# Interface mutations in a nanobody designed against THO6

The target was *Arabidopsis thaliana* THO complex subunit 6 (THO6), part of an assembly involved in messenger RNA export. Its site consisted mostly of loops, with acidic residues flanking a stretch rich in proline and glycine.

Target sequence: MYGDATNWNEDEYRESILKEREIETRTVFRTAWAPPARISNPDAFVVASSDGTLAFHSLNSLVSQSASFGYSKGQDVMVAEPERVVRAHEGPAYDVKFYGEDEDALLLSCGDDGRVRGWKWREFAESDVSLHLKENHLKPLLELINPQHKGPWGALSPMPEINAMSVDPQSGSVFTAAGDSCAYCWDVESGKIKMTFKGHSDYLHTVVSRSSASQILTGSEDGTARIWDCKTGKCVKVIGSQDKKSRLRVSSMALDGSESWLVCGQGKNLALWNLPASECVQTIPIPAHVQDVMFDEKQILTVGAEPLLRRFDLNGALLSQIHCAPCSVFSISLHPAGVVAVGGYGGIVDVISQFGSHLCTFRSSSL

Starting nanobody (VHH): DVQLVESGGGLVQAGGSLRLSCAASGFTFSRYAMYWGRQAPGKGREWVSSISYSGSRTYYASSVKGRFTISRDNAKNTLYLQMNNLKPEDTALYYCARWLSGDYEFDYWGQGTQVTVSS

Co-folded model of the target and the binder:
């Protein structure tokens, strides 16, 4: 009697404690609102995490789970069951994007294993939960694999990680920002590299497509942002300094809808550029390191190594500041209806209404 | 400035073991793949092992596979090479290195630590 109960309970208890710690030590690196993200009722989004998973969540399901959530000892944030989860990568998943706009879109992910993987969103989202095998055996439709380089003295390198993606809706090209200091343009249908953008002296954090000019922009640990011609692969502009004394990584970038305004998160600053004028017109100091930026019309949203979502106008005036549940935030995703999802440390996602109220706060359960 | 400092070398009998360490500073260690190389007297440089940023993927030269284990501790900014079942032909100056792919040479490497295996 003593040995059986003690041994059985201890093993299961240890596994449950280890599972809880794994969930709480995760980081959400990216959230993305799923198509069709109708303007009146945002419902679905995807969470990419440091455990290599992509988790689909429904806002309605989260609200329902939140209504029945009872606080348990040691839990101050709801652990929510996703509608679907897949293991997309070995190591962290760093970014998600949708290729296409409707139910025929591909869900793309990239990660530490140097791969882009893609699923048909309809198949990912519409699986019957009672058909467990479909959920666990949903194979990617698409796989893009970074080049593995021959190194000095015959070295085999690890495949370079992919830190970010951008999809150009006009050309249908996918661009990746890689750990080998290069960006790549991919032909999604063939899975082959169409163009290599080489010139940075350190790994890339971010890539943004500028469709109107057939350009991409890259941000690097080397302290520069670069603008590239997609037709030639040549760098046409270097923004910032590679001088070690003033070198601050460019962690995130965004273009406004006109593609004339660029915001760069660089260290503890937002640098606002007018691209036609080729001038930095504003620098906004931020108390913590910037980790993501985006435009909402002519306003700038930013998150960083602090539990705050900040909003600025183009003149640098602080318009709002909302407390976020993650103590360090890596991702902003804005639905056209004004609902914002943020994600970060602790595996926490916070969903904020257009009016600044918190709709739900949760951690995704893992596989 | 980037610095890589190797340690743990020495004299050991054939069949013995050593553990090399490489202390890294001046860069965000956890964001870079790391490498071990060696140079035996009168010979060219030779790649030994590579490890990914997280430590989840490891690669070995055929001459050391099964005997050497590369690892890293990202919290301590330290790279390791556990060398077991050492042979006299493993005698070399061992270097840790950082490399961004596409370059002709490693970006940075240390001064090395000598390993001498007696028969």
């Amino acid at each position: 009697m003593y040995g059986d109960a003690t041994n059985w309970n201890e093993d299961e208890y240890r596994e449950s404690i280890l599972k809880e710690r794994e969930i709480e030590t995760r980081t959400v690196f990216r959230t993305a609102w799923a198509p069709p993200a109708r303007i009146s009722n945002p419902d679905a989004f995807v969470v990419a995490s440091s455990d290599g998973t992509l988790a689909f969540h429904s806002l309605n399901s989260l609200v329902s789970q939140s209504a029945s959530f009872g606080y348990s000892k040691g839990q101050d944030v709801m652990v929510a069951e996703p509608e679907r989860v897949v293991r997309a990568h070995e190591g962290p998943a760093y970014d998600v994007k949708f290729y296409g706009e409707d139910e025929d879109a591909l869900l793309l992910s990239c990660g530490d294993d140097g791969r882009v993987r893609g699923w048909k969103w309809r198949e990912f989202a519409e699986s019957d939960v009672s058909l467990h095998l479909k959920e666990n055996h949903l194979k990617p439709l698409l796989e893009l694999i970074n080049p593995q380089h021959k190194g000095p003295w015959g070295a085999l390198s690890p495949m370079p990680e992919i830190n970010a993606m951008s999809v150009d809706p006009q050309s249908g090209s996918v661009f990746t920002a890689a750990g080998d200091s290069c960006a790549y343009c991919w032909d999604v249908e063939s899975g082959k590299i169409k163009m290599t953008f080489k010139g940075h002296s350190d790994y890339l954090h971010t890539v943004v497509s500028r469709s109107s000019a057939s350009q991409i922009l890259t941000g690097s640990e080397d302290g520069t942002a670069r603008i590239w011609d997609c037709k030639t692969g040549k760098c046409v502009k270097v923004i910032g300094s590679q001088d070690k004394k003033s070198r601050l990584r460019v962690s995130s970038m965004a273009l406004d809808g006109s593609e004339s305004w660029l915001v760069c998160g660089q260290g503890k600053n937002l640098a606002l550029w007018n691209l036609p004028a080729s001038e930095c017109v504003q620098t906004i100091p931020i108390p913590a390191h910037v980790q993501d930026v985006m435009f909402d019309e002519k306003q700038i949203l930013t998150v960083g190594a602090e539990p705050l979502l900040r909003r600025f106008d183009l003149n640098g005036a602080l318009l709002s500041q909302i407390h976020c549940a993650p103590c360090s935030v890596f991702s902003i995703s804005l639905h056209p209806a004004g609902v914002v999802a943020v994600g970060g440390y602790g595996g926490i996602v916070d969903v904020i209404s257009q009016f600044g109220s918190h709709l739900c706060t949760f951690r995704s359960s893992s596989l | 400035d980037v610095q890589l400092v190797e340690s743990g070398g020495g004299l050991v009998q054939a069949g013995g073991s050593l553990r090399l360490s490489c202390a890294a500073s001046g860069f965000t260690f956890s964001r870079y793949a790391m490498y071990w190389g060696r140079q035996a007297p009168g010979k060219g440089r030779e790649w030994v092992s590579s490890i990914s940023y997280s430590g989840s993927r490891t690669y070995y030269a055929s001459s050391v596979k099964g005997r050497f284990t590369i690892s890293r501790d990202n919290a301590k900014n330290t790279l390791y090479l556990q060398m077991n079942n050492l042979k006299p032909e493993d005698t070399a100056l061992y270097y840790c290195a950082r490399w961004l792919s596409g370059d002709y040479e490693f970006d940075y490497w240390g001064q090395g630590t000598q390993v001498t295996v007696s028969s």

Numbering ran sequentially along each chain, without an antibody scheme. Initially, binder Tyr35, Trp47, Trp99 and Phe106 lay against the target loop from His149 to Pro158. Each trial mutated the incumbent, the best design so far. All structures and outcomes were computed, not measured experimentally.

## 1. Ser50Gly + Arg98Lys + Leu100Arg

The Ser50Gly + Arg98Lys + Leu100Arg variant was predicted to bind slightly worse and was dropped. Glycine removed a CDR2 hydrogen bond to the backbone of target Leu156, and in CDR3, Arg100 lost the leucine's contact with target Asp202. Neither residue at position 98 engaged the target. The binder shifted, and its new contacts apparently fell short of compensating.

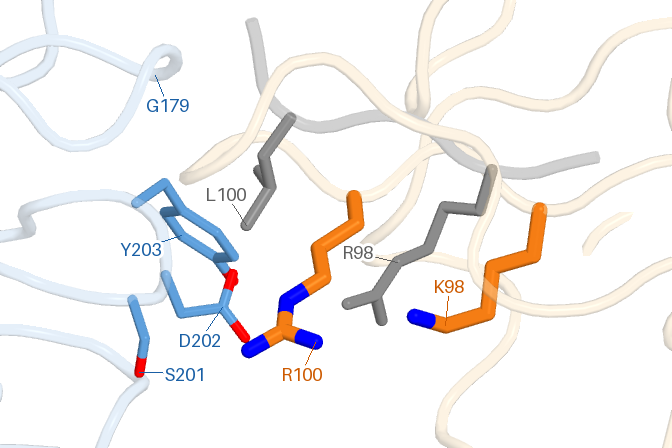
Leu100Arg and Arg98Lys near target Ser201, Asp202 and Tyr203, with old side chains gray, new ones orange and target residues blue. Throughout, dashed lines are the polar contacts of just the one model drawn; only those that persist from model to model count as bonds in the text.

## 2. Ser50Gly + Leu100Ser

Carrying Ser50Gly + Leu100Ser, the binder was predicted to attach more firmly, and it became the incumbent. Neither new residue made a lasting contact, but the binder repositioned. Its Tyr35 hydrogen-bonded to the backbone of target Leu156, and its Arg31 paired with target Glu221 while approaching the like-charged Arg249. Trial 1 had produced these same gains, so the difference probably lay in having serine at position 100, retaining Arg98, or both.

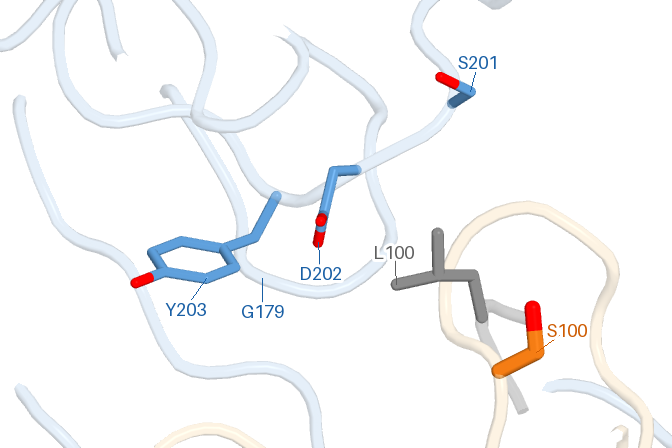
Leu100Ser near target Gly179, Ser201, Asp202 and Tyr203.

## 3. Ser62Asp + Ser101Lys

When Ser62Asp + Ser101Lys was introduced, the modelled complex was about as tight, and the incumbent stayed. Framework position 62 lay outside the interface. Lys101 exchanged the serine's contact with target Asp180 for a salt bridge to Asp202. Binder Tyr53 meanwhile lost hydrogen bonds to target Tyr94 and Asp112, possibly cancelling the benefit.

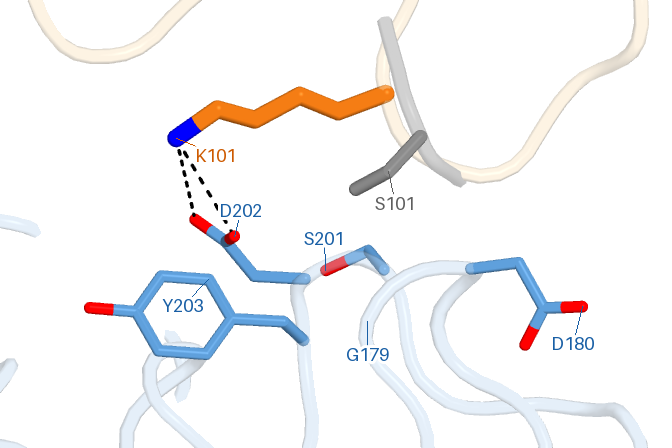
Ser101Lys near target Asp180, Asp202 and Tyr203.

## 4. Ser52Thr + Ser100Leu

The Ser52Thr + Ser100Leu variant was expected to bind worse and was discarded. In CDR2, Thr52 only grazed target Pro158, while the restored Leu100 found no steady partner. Binder Arg31 lost a hydrogen bond to target Tyr203, though it also moved away from Arg249. The added nonpolar bulk seemed to offer little useful packing.

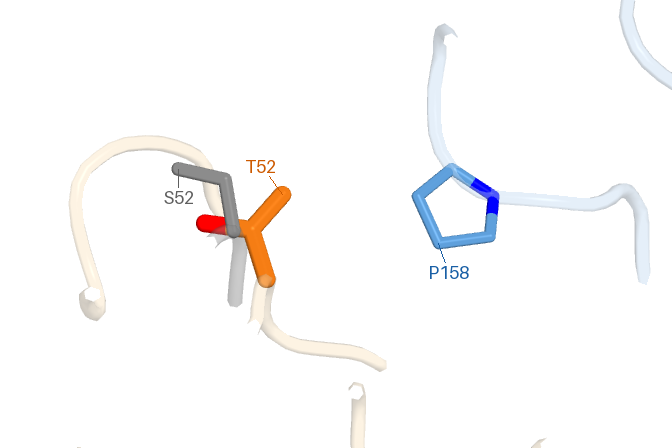
Ser52Thr beside target Pro158.

## 5. Ser30Glu + Ser54Lys + Ser100Lys

With Ser30Glu + Ser54Lys + Ser100Lys, the binder was predicted to hold slightly less firmly and was set aside. Glu30 in CDR1 made no stable contact, and Lys100 merely brushed target Ser201. Lys54 gained a hydrogen bond to target Tyr94, but binder Tyr53 lost its bonds to target Tyr94 and Asp112, suggesting an unfavorable exchange within CDR2.

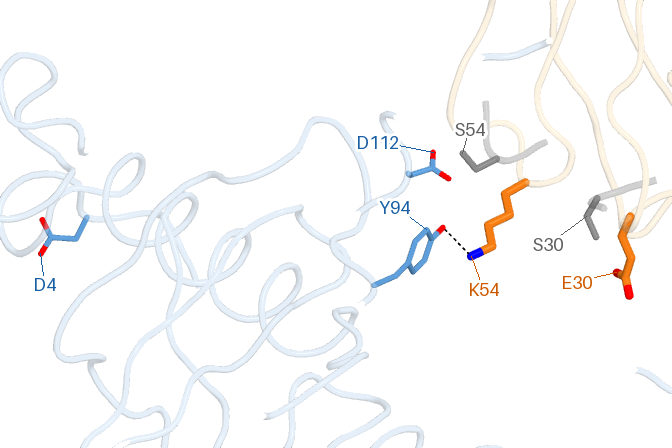
Ser54Lys and Ser30Glu with target Asp4, Tyr94 and Asp112.

## 6. Ser100Leu + Glu105Pro

Introducing Ser100Leu + Glu105Pro made the predicted complex far weaker, and the incumbent remained. Binder Glu105 had rested against target Pro152, but the variant could not be placed reliably, leaving its contacts unknown. Proline restricts the backbone and may have distorted CDR3, although its effect was not separated from the leucine's.

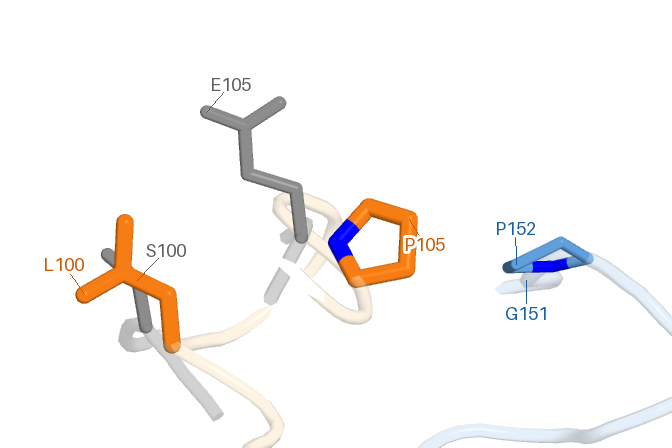
Glu105Pro and Ser100Leu with target Gly151 and Pro152.

## 7. Ala33His + Glu105Thr

The Ala33His + Glu105Thr variant was predicted to bind better and became the incumbent. Both positions kept their partners: His33 in CDR1 met target Pro158, and Thr105 in CDR3 met target Pro152. A histidine ring offers proline more surface than alanine does, and threonine avoids placing a charge against a nonpolar ring. Either might have explained the gain.

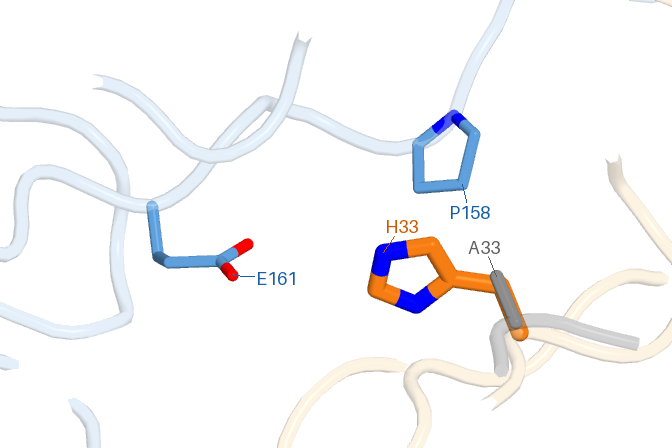
Ala33His near target Pro158 and Glu161.

## 8. Tyr104His + Thr105Phe

Carrying Tyr104His + Thr105Phe, the binder was expected to attach far less firmly and was rejected. His104 still lay against target His149 and Asp180 but lacked the tyrosine's hydrogen bond to the Asp180 backbone. Phe105 stayed on target Pro152, while binder Trp99 and Trp109 lost contact with target Pro158 and Trp153, respectively. Shorter reach at 104 or extra bulk at 105 may have unsettled CDR3.

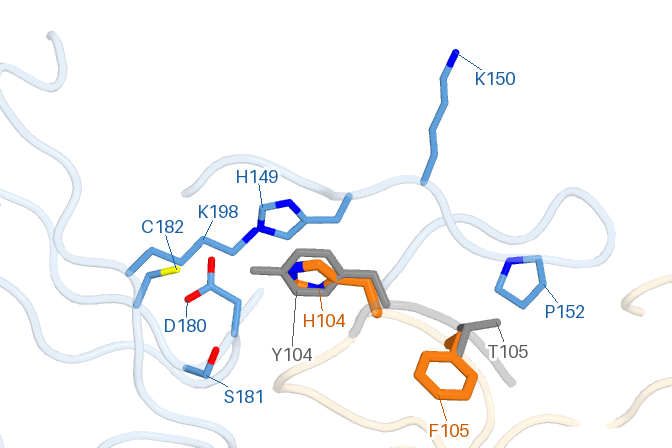
Tyr104His and Thr105Phe near target His149, Pro152 and Asp180.

## 9. Ser54Arg

With Ser54Arg introduced, computed binding was essentially no different, so the incumbent stood. The serine had scarcely reached target Asp112, whereas arginine lay against target Tyr94 and hydrogen-bonded to it. Binder Trp47 lost contacts with target Trp153 and Gly154, which perhaps offset this gain.

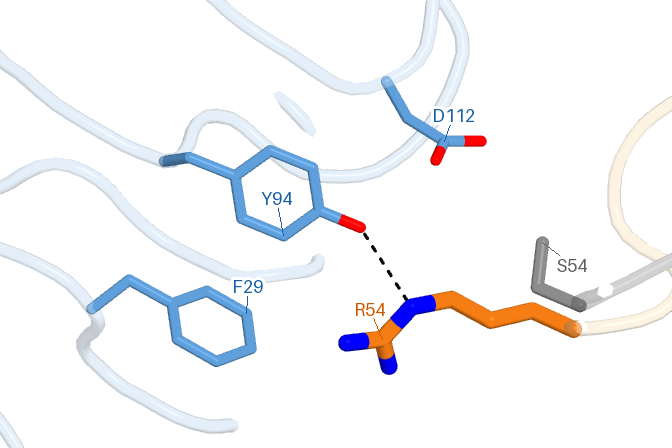
Ser54Arg near target Phe29, Tyr94 and Asp112.

## 10. His33Thr + Ser100Lys + Thr105Glu

The His33Thr + Ser100Lys + Thr105Glu variant was predicted to bind far worse and was dropped. Thr33 still met target Pro158, but Lys100 and Glu105 only skimmed target Ser201 and Pro152, respectively. Binder Tyr104 lost both its packing and its hydrogen bond with target Asp180. That bond had also vanished in trial 8, suggesting that it mattered, though no single mutation could be blamed.

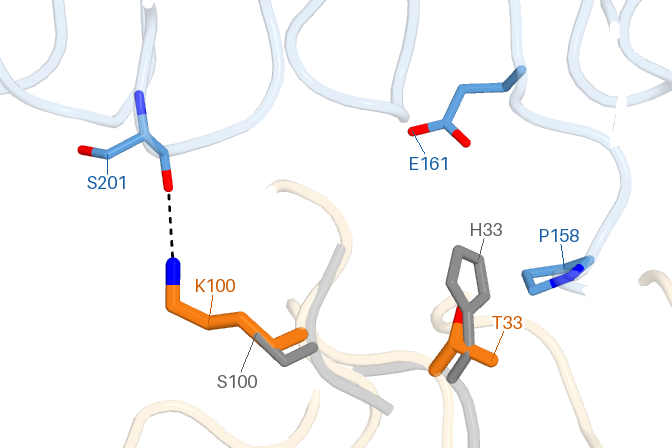
His33Thr and Ser100Lys with target Pro158, Glu161 and Ser201.

## 11. Ser62Asp + Ser101Arg

Bearing Ser62Asp + Ser101Arg, the binder was predicted to attach about as firmly, and the incumbent was retained. Asp62 again had no partner. Where serine had made only glancing contacts, Arg101 formed a salt bridge with target Glu161, hydrogen-bonded to Gly179 and Ser181, and leaned on Tyr203. Losses elsewhere, including the bond from binder Ser56 to target Asp112, may have balanced these additions.

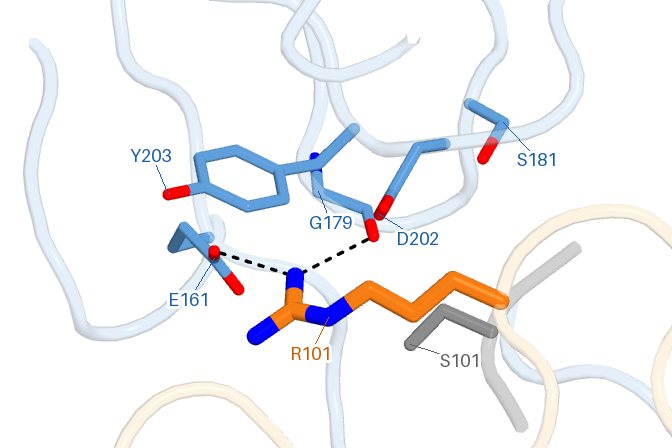
Ser101Arg near target Glu161, Gly179, Ser181 and Tyr203.

## 12. Ser52Lys

When Ser52Lys was introduced alone, the modelled complex was scarcely different in strength, and the incumbent stayed. Replacing an unengaged serine, lysine formed salt bridges with target Asp112 and Glu161. The charges were complementary, but binder Ser56 and Trp47 lost hydrogen bonds to target Asp112 and Gly154, respectively, plausibly leaving no net benefit.

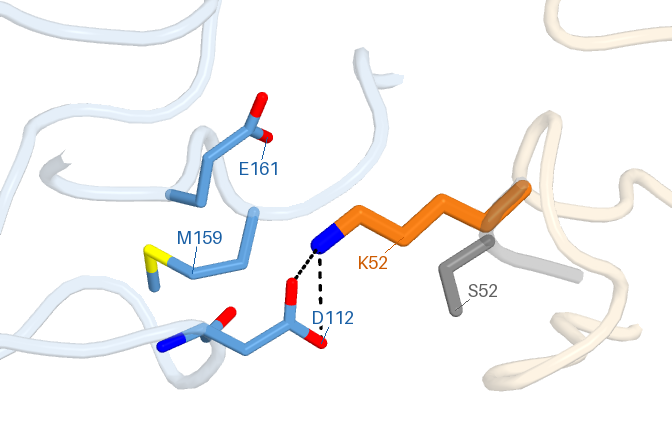
Ser52Lys near target Asp112, Met159 and Glu161.

## 13. Ser52Lys + Ser54Arg + Arg57His + Ser101Arg

The Ser52Lys + Ser54Arg + Arg57His + Ser101Arg variant was predicted to bind slightly better and became the incumbent. Lys52 bridged target Asp112 and Glu161, Arg54 engaged target Tyr94, and Arg101 repeated its contacts from trial 11. His57 gave up the arginine's salt bridge to target Glu90 but lay against Glu90 and Asp113.

This time the basic residues cost no contacts elsewhere. Small benefits may have accumulated, or histidine may have eased the crowding of positive charge in CDR2, but Arg57His was never tested alone.

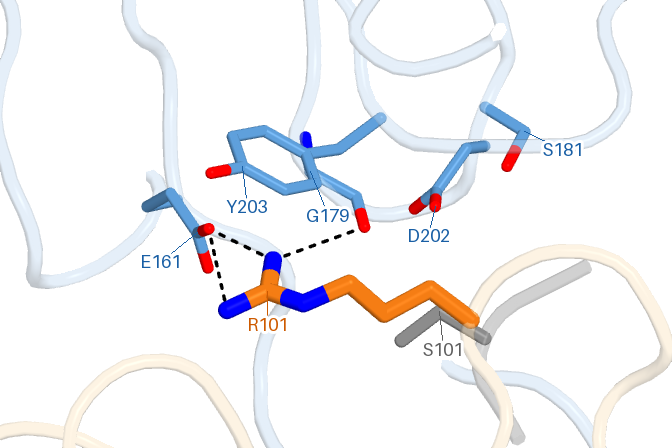
Ser101Arg with target Glu161, Gly179, Ser181 and Tyr203.

## 14. Tyr59Leu

Carrying Tyr59Leu, the binder was expected to attach with roughly equal firmness, and the mutation was not kept. Leucine preserved this CDR2 position's contact with target Pro158 and added Ser157, but lost the hydrogen bond to the backbone of target Met159. Nonpolar packing therefore seemed adequate here.

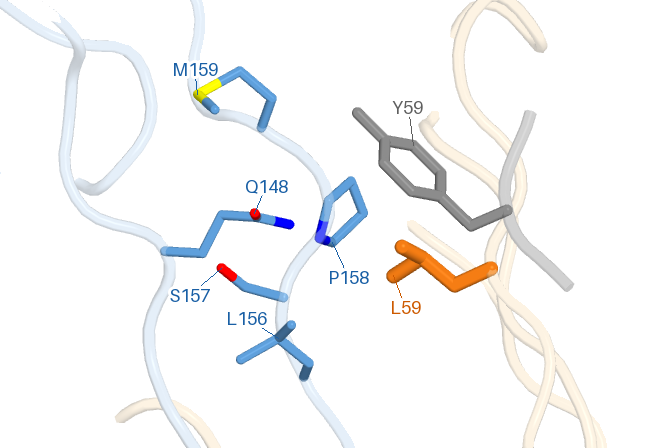
Tyr59Leu near target Ser157, Pro158 and Met159.

## 15. Tyr53Asn

Introducing Tyr53Asn left the predicted complex about as tight, and tyrosine was retained. The shorter asparagine lost hydrogen bonds to target Tyr94 and Asp112 and contact with Glu161. A new salt bridge from binder Arg31 to target Asp202 may have compensated, but the contacts did not fully explain this tolerance.

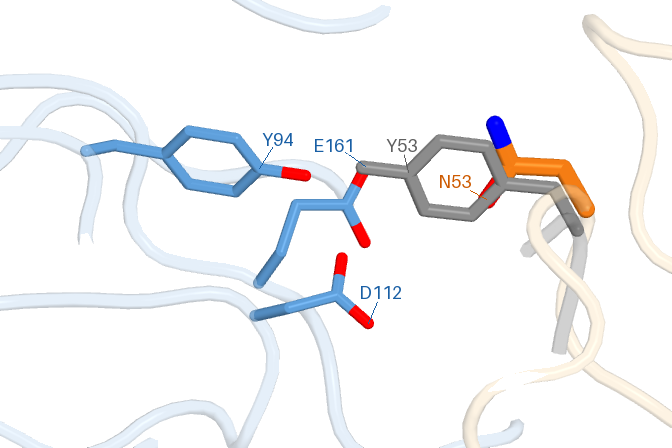
Tyr53Asn near target Tyr94, Asp112 and Glu161.

## The final design and the preferences of the site

The best design came from trial 13 and carried Ala33His + Ser50Gly + Ser52Lys + Ser54Arg + Arg57His + Leu100Ser + Ser101Arg + Glu105Thr. It was predicted to bind far better than the starting nanobody, with moderate confidence in the modelled interface.

Final sequence: DVQLVESGGGLVQAGGSLRLSCAASGFTFSRYHMYWGRQAPGKGREWVSGIKYRGSHTYYASSVKGRFTISRDNAKNTLYLQMNNLKPEDTALYYCARWSRGDYTFDYWGQGTQVTVSS

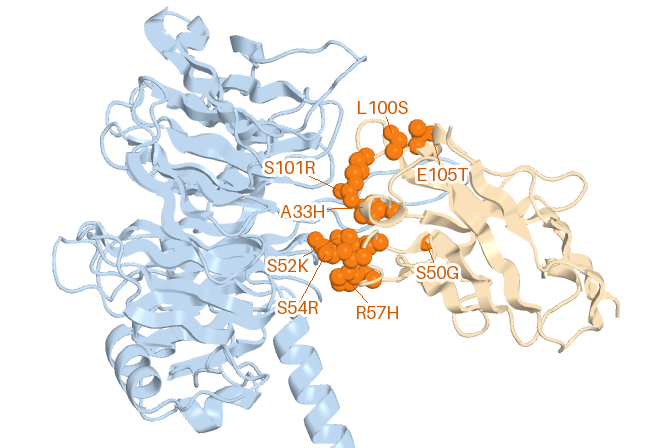
The final complex, with the target pale blue, the binder pale orange and side chains differing from the start as orange spheres.

The predictions favored an aromatic surface around the target loop bearing Pro152, Trp153 and Pro158. Binder Tyr35, Trp47, Trp99, Phe106 and Trp109 supplied it, although none was mutated. His33 and Thr105 were favored together against the prolines, as was the small pair Gly50 and Ser100, while Tyr104 appeared valuable for reaching the backbone of target Asp180.

Long basic side chains at binder positions 52, 54 and 101 suited target Asp112, Tyr94 and Glu161, but the predicted gain was slight and appeared only when they were combined with His57. Binder positions 53 and 59 tolerated asparagine and leucine, respectively. The predictions argued for avoiding leucine, lysine or arginine at 100, histidine at 104, and proline, phenylalanine or a return to glutamate at 105, although each was judged only alongside other mutations.